A nanobody against Periweissella dihydrofolate reductase

The surface this nanobody covers on Periweissella dihydrofolate reductase is built from strands, helices and several loops. The strands and helices contribute many aromatic and aliphatic side chains, while the loops mix hydrophobic residues with acidic and basic ones. Nothing here is measured in a lab: every structure is predicted and every outcome computed.

Target sequence: MIKLIWAEAHNHVIADKGDIPWKLPADQQFFKQLTLNHPIVFGRNTLLSFRGRPLPKRTNIVLSHDTKLEVPAGFTLMHSIEEVMAFAKAQNDDLYVIGGKGIYQSFMPYADELIVTEIDADISGDTQMDAIDLDTWQVVNRVVGTVDEKNIYPHIFKTYQRK

Starting nanobody: EVQLVESGGGVVQPGGSLRLSCAASGFTISSFYLYWYRQAAGIERELIASIGRDGKTAYVDSVKGRFTISRDNSENTMYLQMNSLRAEDTGLYYCTAERPRRSRFEQDPTEYWGQGTLVTVSS

The two are predicted to dock like this:
Amino acid sequence: MIKLIWAEAHNHVIADKGDIPWKLPADQQFFKQLTLNHPIVFGRNTLLSFRGRPLPKRTNIVLSHDTKLEVPAGFTLMHSIEEVMAFAKAQNDDLYVIGGKGIYQSFMPYADELIVTEIDADISGDTQMDAIDLDTWQVVNRVVGTVDEKNIYPHIFKTYQRK
Amino acid sequence: EVQLVESGGGVVQPGGSLRLSCAASGFTISSFYLYWYRQAAGIERELIASIGRDGKTAYVDSVKGRFTISRDNSENTMYLQMNSLRAEDTGLYYCTAERPRRSRFEQDPTEYWGQGTLVTVSS
């Protein structure tokens, strides 16, 4: 299956100046638990956040049209969505699309699931996901996250599937 | 040397107010996310307030409406205004500065901590 996974605040905010505008460790742990032992795909701008260190126990796929892009050891460069999907199909495994916005948009037509952390906070940012089309997508799972001393924002983990 | 130094802690009556300051040196706070934590005796340190680069704020319910976090990038300082103080607000108050993550999976974010300033609310 092809799964898009992201977190957003109110108004679908996902980033500010290329950065995550909140601290929510429970969401980072949730992301890690879901993606572990599965291939992940992301764009060159997201690659910068890795600081040259691929995520362990995952195939780290960089998607870019730039044939001259060099990636650090431990990353796999691919040049098309078709190439990435063929890889995941050959592995008989779920593919996790982990960003950024342009990569989510490119994979949306092929996605089987959307896994969205909704953060109940008014947080300013310059990058927003489009609203999920509820004529196409329906919520099939909802888990209310625990608010505590490290996770101060109320949050809900939602899974959407195509109708 | 990178340093965060809290000040403004002290002893105050219930219902009183204090203003904590956190001065940064060795880096500029303008691109950092800034936080206040507090630690009561025998309890784990808790995040109570946050402020983003654009001045947007968030609070835990226990301090919402009573505490106000702010930042002054020109003075390289952040503040916590604490009003309507209660005995339960007694503890060590720490300021922190965290470099923004570019993704949910960034492994080793830079985070700076102050030494803490003691706030005691007692009659």
């Amino acid at each position: 299956m092809i799964k898009l996974i992201w977190a957003e605040a109110h108004n679908h905010v996902i980033a500010d100046k290329g950065d995550i505008p909140w601290k929510l460790p429970a969401d980072q742990q949730f992301f890690k638990q879901l993606t572990l032992n599965h291939p992940i795909v992301f764009g060159r701008n997201t690659l910068l956040s890795f600081r040259g260190r691929p995520l362990p126990k995952r195939t780290n796929i960089v998607l870019s049209h730039d044939t001259k892009l060099e990636v650090p050891a431990g990353f796999t460069l691919m040049h098309s969505i078709e190439e990435v999907m063929a890889f995941a199909k050959a592995q008989n495994d779920d593919l996790y699309v982990i960003g950024g916005k342009g990569i989510y948009q490119s994979f949306m037509p092929y996605a089987d699931e959307l896994i969205v952390t909704e953060i109940d906070a008014d947080i300013s940012g310059d990058t927003q996901m489009d609203a999920i089309d509820l004529d196409t997508w329906q919520v099939v799972n909802r888990v209310v996250g625990t608010v505590d001393e490290k996770n101060i924002y109320p949050h809900i983990f939602k899974t959407y599937q195509r109708k | 040397e990178v340093q965060l130094v809290e000040s403004g802690g002290g002893v105050v009556q219930p219902g009183g107010s204090l203003r904590l300051s956190c001065a940064a040196s060795g880096f500029t706070i303008s691109s950092f996310y800034l936080y206040w934590y507090r630690q009561a005796a025998g309890i784990e340190r808790e995040l109570i307030a946050s402020i983003g680069r654009d001045g947007k704020t968030a609070y835990v319910d226990s301090v919402k409406g009573r505490f106000t976090i702010s930042r002054d990038n020109s003075e390289n300082t952040m503040y916590l205004q604490m009003n309507s103080l209660r005995a339960e607000d007694t503890g060590l108050y720490y300021c922190t500065a965290e470099r923004p993550r570019r993704s949910r999976f960034e492994q080793d974010p830079t985070e700076y901590w102050g030494q803490g300033t003691l706030v005691t609310v007692s009659s």

Residues are numbered sequentially along each chain, without an antibody numbering scheme. Each candidate is made from the incumbent, the best design so far, and compared with it. Swaps are always in the binder. The first incumbent is the starting nanobody, which has no reliably predicted position on the target.

1. Arg104→Thr, in CDR3, leaves predicted binding about the same. A long, positive side chain gives way to a short, neutral, branched one. Neither version settles into a trustworthy pose, so there are no contacts to compare, and the starting nanobody remains the incumbent.

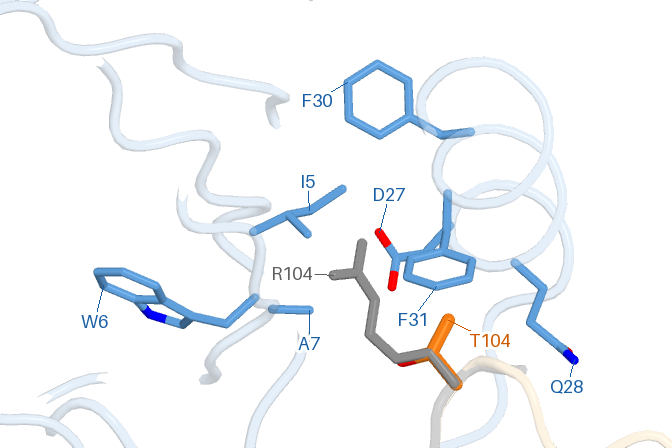
Arg104→Thr, with the old side chain in gray, the new one in orange and target residues, including Ile5, Trp6, Asp27 and Phe31, in blue. In every panel, a dashed line is a polar contact in that particular model; the text counts only contacts that most of the models share.

2. Pro100→Lys, in CDR3, is disfavored by the calculation. Proline restricts the backbone, whereas lysine frees it and adds a positive charge. The loop may benefit from that stiffness, although neither design is placed well enough to show it. Pro100 stays.

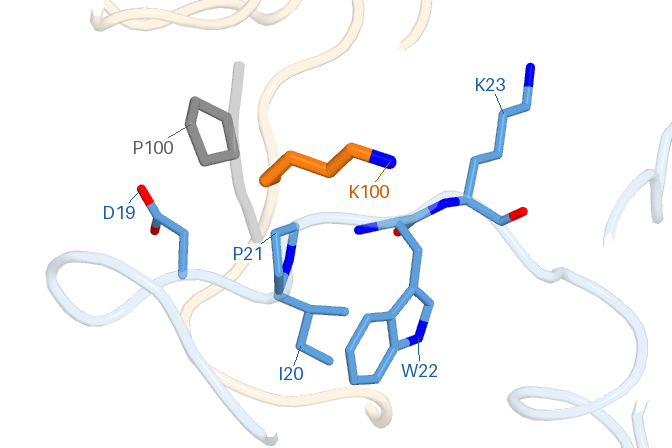
Pro100→Lys, shown with the target stretch from Asp19 to Lys23.

3. Ala58→Ile, in CDR2, makes no appreciable difference to the prediction. The swap replaces a methyl group with a larger, branched hydrophobic side chain. With the pose uncertain before and after, it is unknown whether that bulk meets the target, and it is not carried forward.

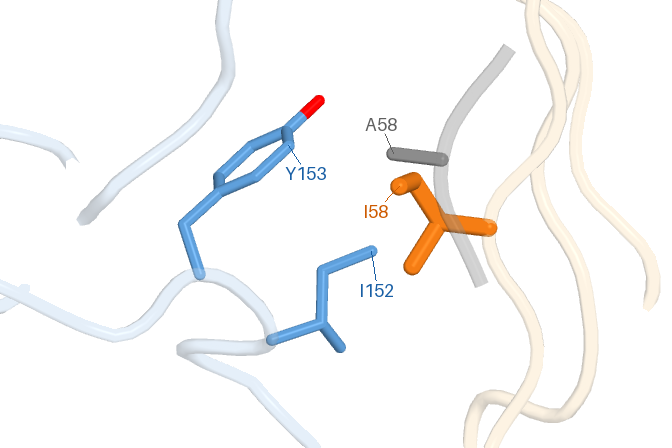
Ala58→Ile, shown with target Ile152 and Tyr153.

4. With Arg99→Asp, in CDR3, predicted binding is weaker. The side chain becomes shorter and its charge turns from positive to negative. Either change could matter, and no dependable contacts are available to distinguish them. The incumbent keeps Arg99.

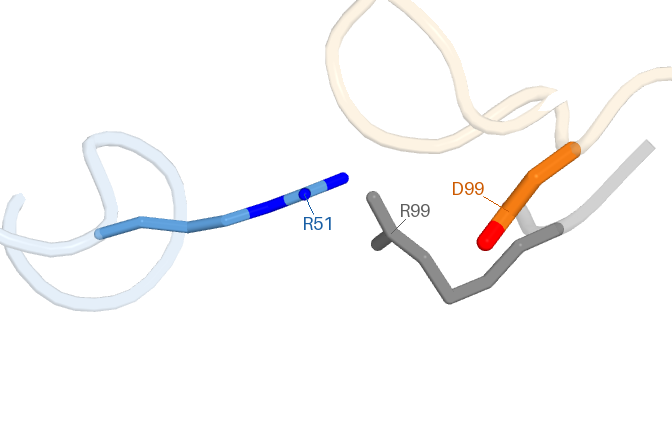
Arg99→Asp, shown with target Arg51.

5. The candidate carrying Glu98→Gln, in CDR3, is predicted to bind more weakly. Glutamine has nearly the shape of glutamate but is neutral, which suggests that the negative charge is useful here. That inference rests on chemistry alone, since both poses are unresolved. Glu98 is retained.

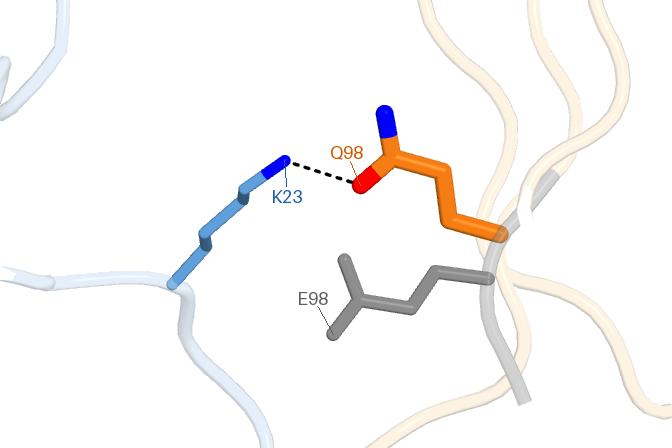
Glu98→Gln, shown with target Lys23.

6. Glu106→Arg, in CDR3, weakens predicted binding. It replaces an acid with another base in a loop already rich in arginine. Excess positive charge is a possible cause, but neither design docks clearly enough to identify a partner on the target. The swap is dropped.

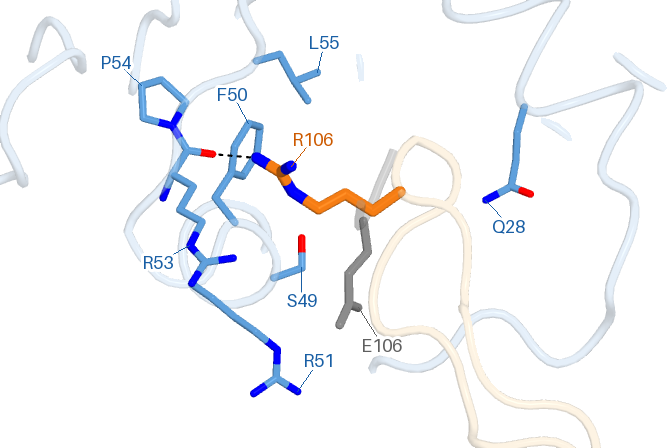
Glu106→Arg, with target residues including Phe50, Arg51 and Arg53.

7. Arg104→His, in CDR3, is neither favored nor disfavored by the calculation. Histidine offers a compact, mostly neutral ring in place of arginine's long, charged arm. As with threonine, the nanobody still lacks a definite position on the target, and the incumbent is unchanged.

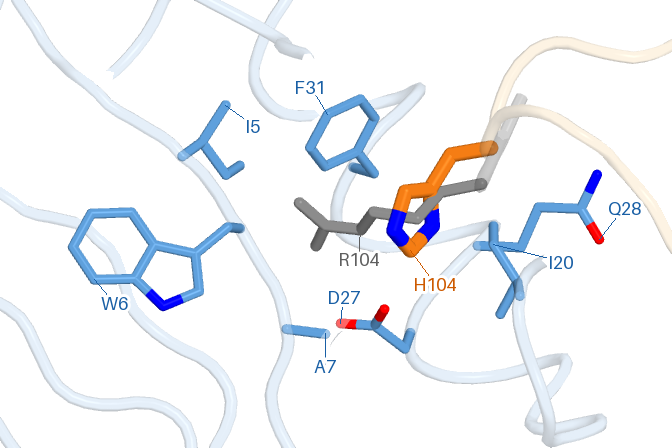
Arg104→His, with target residues including Ile5, Trp6, Asp27 and Phe31.

8. For Ser103→Gly, in CDR3, the prediction is weaker binding. Removing the side chain lets the backbone adopt many more conformations, which may make the loop harder to order. There is no reliable pose on either side of the swap to confirm this, and it is not kept.

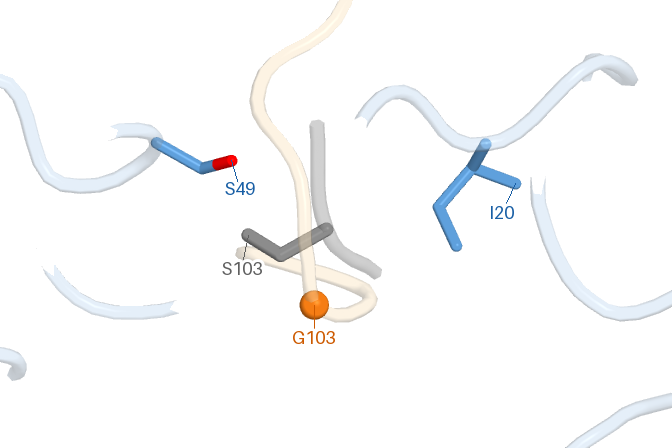
Ser103→Gly, shown with target Ile20 and Ser49.

9. The calculation disfavors Arg102→Tyr, in CDR3. A flexible, positive side chain becomes a neutral aromatic one. Because the placement of both designs is uncertain, contacts cannot explain the loss. Arg102 stays.

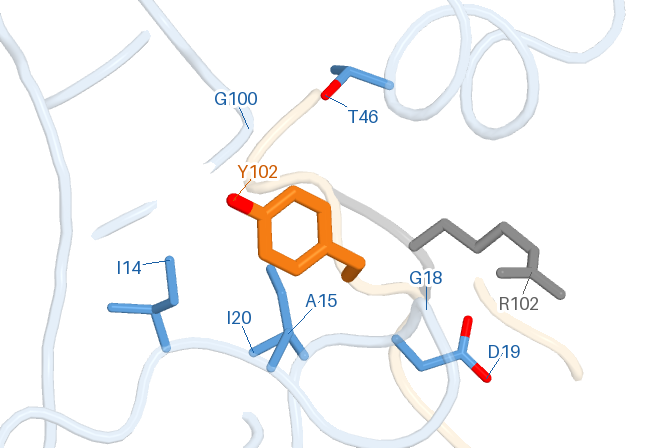
Arg102→Tyr, with target residues including Ile14, Asp19, Ile20 and Thr46.

10. With Ser103→Ala, in CDR3, predicted binding is stronger. The nanobody now takes a well-defined pose, in which Ala103 only grazes target Ile20 and Ser49. So light a contact hardly explains the gain. Alanine may instead suit the loop's shape, shedding serine's hydroxyl while keeping the backbone restraint that glycine lacks. This candidate becomes the incumbent.

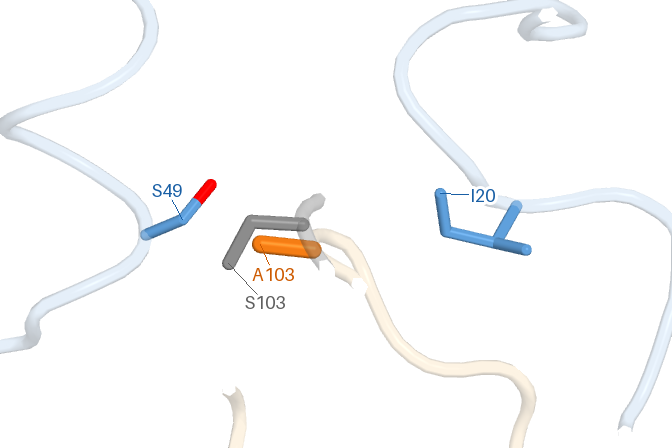
Ser103→Ala, shown with target Ile20 and Ser49.

11. Arg104→Met, in CDR3, gives weaker predicted binding. In the incumbent, Arg104 lies against target Ile5, Trp6 and Phe31, forms a salt bridge with target Asp27 and makes a backbone hydrogen bond to target Gln28. With methionine, the pose becomes uncertain. Methionine is long and hydrophobic but cannot pair with an acid, so the missing charge is a likely cause. Threonine and histidine may have cost nothing earlier because the starting nanobody had no settled interface to lose. Arg104 is retained.

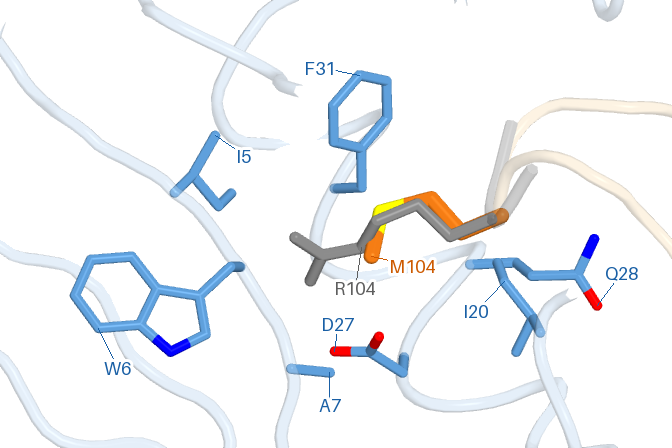
Arg104→Met, with target residues including Ile5, Trp6, Asp27, Gln28 and Phe31.

12. Pro100→His, in CDR3, is strongly disfavored by the calculation. Pro100 rests against target Asp19, whereas the histidine candidate can no longer be placed with confidence. Both lysine and histidine do worse than proline, consistent with its compact ring holding CDR3 in a shape that fits the target. The incumbent stands.

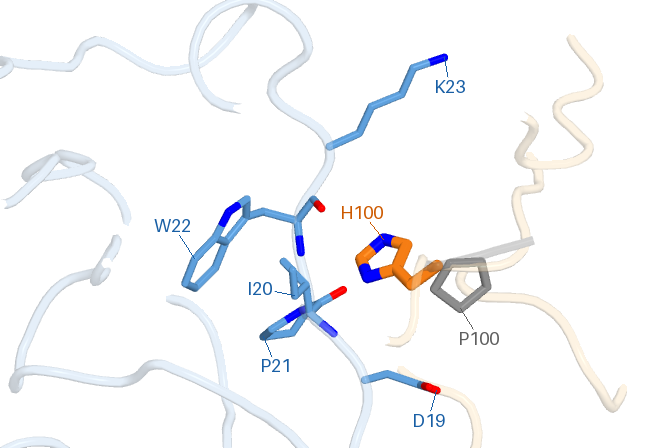
Pro100→His, shown with the target stretch from Asp19 to Lys23.

13. The candidate with Ala58→Gly, in CDR2, is predicted to bind more tightly. Ala58 sits against target Glu149 and Ile152, while Gly58 merely brushes them, so added contact at this position does not account for the gain. Glycine may let the backbone relax or neighboring residues seat better. Isoleucine's earlier lack of effect says little about the room here, since it was tested without a settled pose. Gly58 joins Ala103 in the new incumbent.

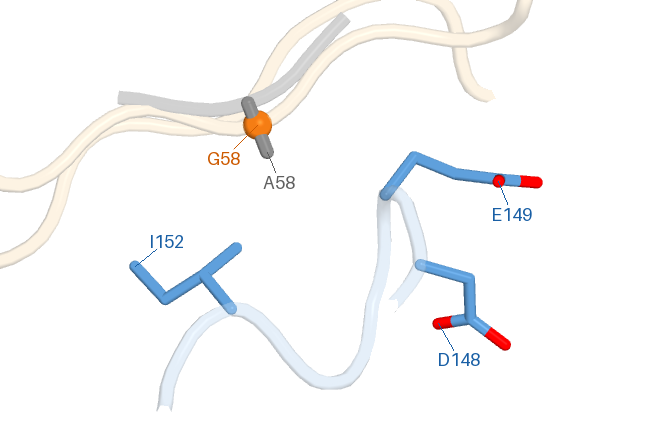
Ala58→Gly, shown with target Asp148, Glu149 and Ile152.

14. Tyr33→Lys in CDR1 and Glu98→Arg in CDR3 together make predicted binding much weaker. In the incumbent, Tyr33 hydrogen-bonds to the backbone of target Pro21 and Trp22 and leans on target Trp22 and Lys23. Glu98 lies against that same lysine and forms a salt bridge with it. The candidate has no dependable pose. Replacing a ring and an acid with positive side chains plausibly creates repulsion with target Lys23, but the effects of the two swaps cannot be separated. Neither is kept.

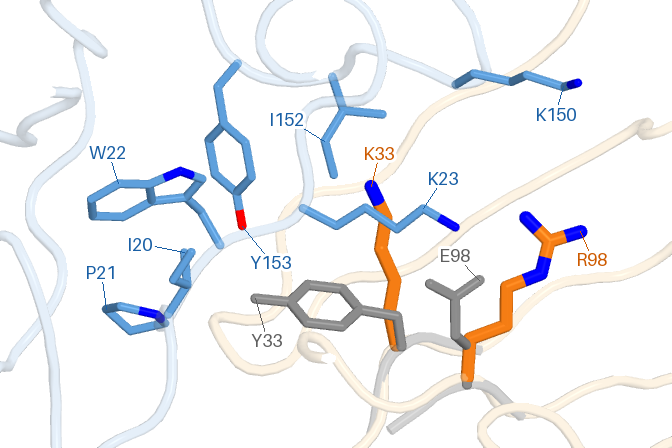
Tyr33→Lys and Glu98→Arg laid onto the earlier design's pose, with target residues including Pro21, Trp22 and Lys23.

15. Pairing Tyr33→Asn in CDR1 with Glu98→Asp in CDR3 is heavily disfavored by the calculation. Asp98 preserves the salt bridge to target Lys23, though not glutamate's packing, and Asn33 has no consistent contact where tyrosine engaged target Pro21 to Lys23. Elsewhere, binder Arg53 gains a salt bridge with target Asp19, but binder Tyr35 loses its hydrogen bond to target Lys23, and binder Leu47 comes away from target Glu149 and Lys150. The two shorter side chains appear to shift the interface, and keeping the charge pair is not enough to compensate. Neither swap can be blamed alone, and both are dropped.

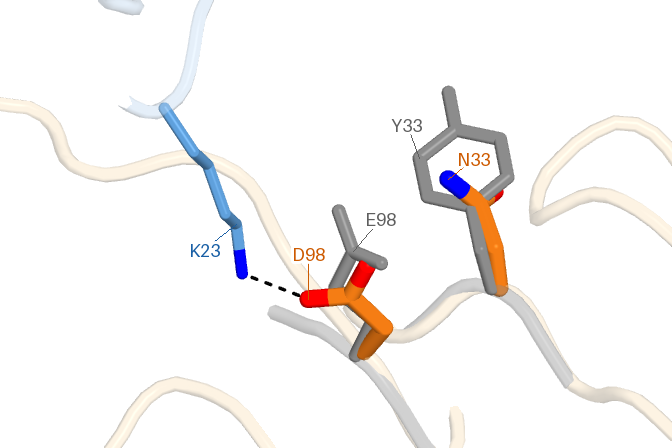
Tyr33→Asn and Glu98→Asp, with the old binder laid onto the new pose and target Lys23 drawn.

16. With Asp108→Trp, in CDR3, the nanobody is predicted to bind more weakly. Asp108 has no persistent target contact in the incumbent, while tryptophan lies against target Arg53. The added contact does not explain the decline. Possibly a negative charge near this basic part of the target is worth more than a bulky ring. Asp108 stays.

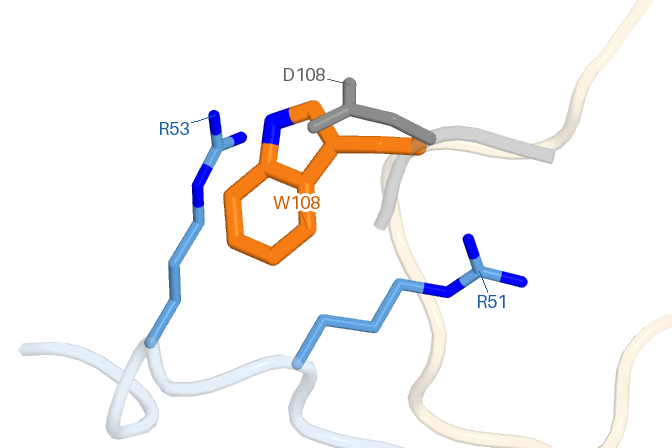
Asp108→Trp, shown with target Arg51 and Arg53.

17. Tyr33→Phe in CDR1 and Lys56→Arg in CDR2 together make predicted binding much stronger. Phe33 gives up tyrosine's hydrogen bonds to the target backbone, but its ring packs along target Pro21 as well as Trp22 and Lys23. Arg56 keeps lysine's contacts with target Ile152 and Tyr153 and adds a hydrogen bond to the backbone of target Asp120. Binder Arg101 also comes to rest on target Lys23, while binder Tyr35 loses its hydrogen bond to that residue. The gain could come from a better-seated ring, from arginine's longer reach and extra hydrogen-bond donors, or from both, since neither swap is tested alone. Both pass into the new incumbent.

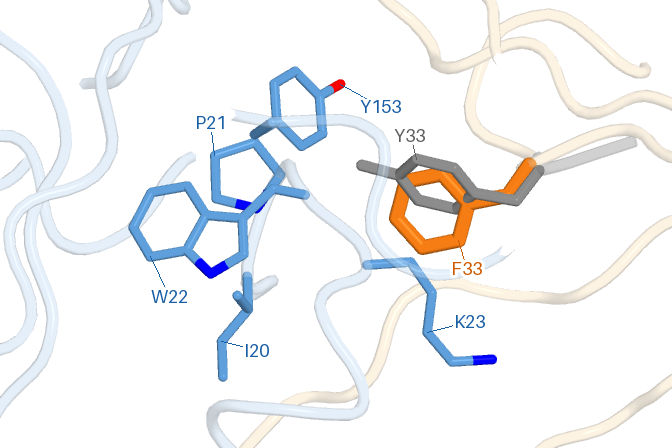
Tyr33→Phe, with target residues including Pro21, Trp22, Lys23 and Tyr153.

18. Phe33→Asn, in CDR1, is sharply disfavored by the calculation. Where phenylalanine covers target Pro21, Trp22 and Lys23, the small polar asparagine only just reaches Lys23. Binder Val60 also loses contact with target Glu149, and a new backbone hydrogen bond from binder Glu106 to target Gln28 does not make up the difference. This swap isolates position 33 and points to the ring's packing as an important support. It also suggests that Asn33 contributed to the loss in candidate 15. Phe33 is retained.

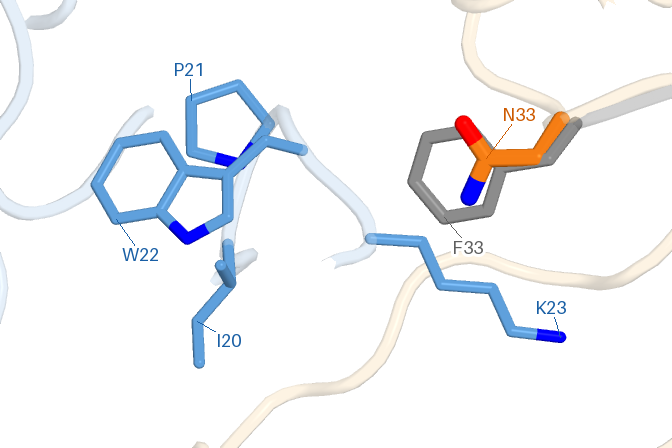
Phe33→Asn, shown with target Ile20, Pro21, Trp22 and Lys23.

The best design overall is candidate 17, which carries Tyr33→Phe, Lys56→Arg, Ala58→Gly and Ser103→Ala. Its interface is modelled with confidence, and it is predicted to bind far more tightly than the starting nanobody.

Final nanobody: EVQLVESGGGVVQPGGSLRLSCAASGFTISSFFLYWYRQAAGIERELIASIGRDGRTGYVDSVKGRFTISRDNSENTMYLQMNSLRAEDTGLYYCTAERPRRARFEQDPTEYWGQGTLVTVSS

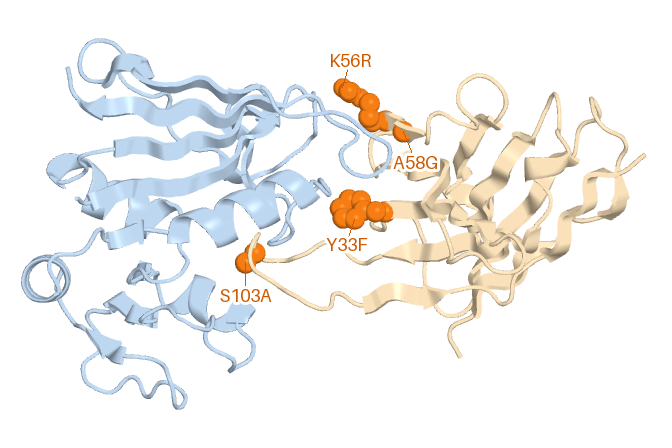
The whole final complex, with the target in pale blue, the binder in pale orange and the side chains that differ from the start as orange spheres.

Against this target, the predictions favor a CDR3 that combines hydrophobic packing with matched charges. Binder Arg104 reaches target Ile5, Trp6 and Phe31 while pairing with Asp27. Beside it, binder Phe105, which is never varied, contacts a largely hydrophobic patch that includes target Phe31, Phe50, Leu55 and Ile98. The binder's acidic Glu98, Glu106 and Asp108 pair with target Lys23, Arg51 and Arg53, respectively. Proline at binder position 100 and alanine at 103 are preferred, probably for the shape they give the loop.

Outside CDR3, the predictions favor an aromatic ring at binder position 33, lying along target Pro21 to Lys23, and glycine at 58. The best combination has Phe33 together with Arg56, which reaches target Asp120, Ile152 and Tyr153. Binder Leu47, Ser50, Arg53, Asp54 and Val60 add further modelled contacts, though their preferences are untested.

The changes to avoid, according to the calculation, are a small polar residue at binder position 33, removal or reversal of the CDR3 acids, methionine at 104, and swaps likely to loosen the loop at 100 or 103. Binder Arg99 and Arg102 are also favored over the one replacement tried for each, although the contacts do not show why.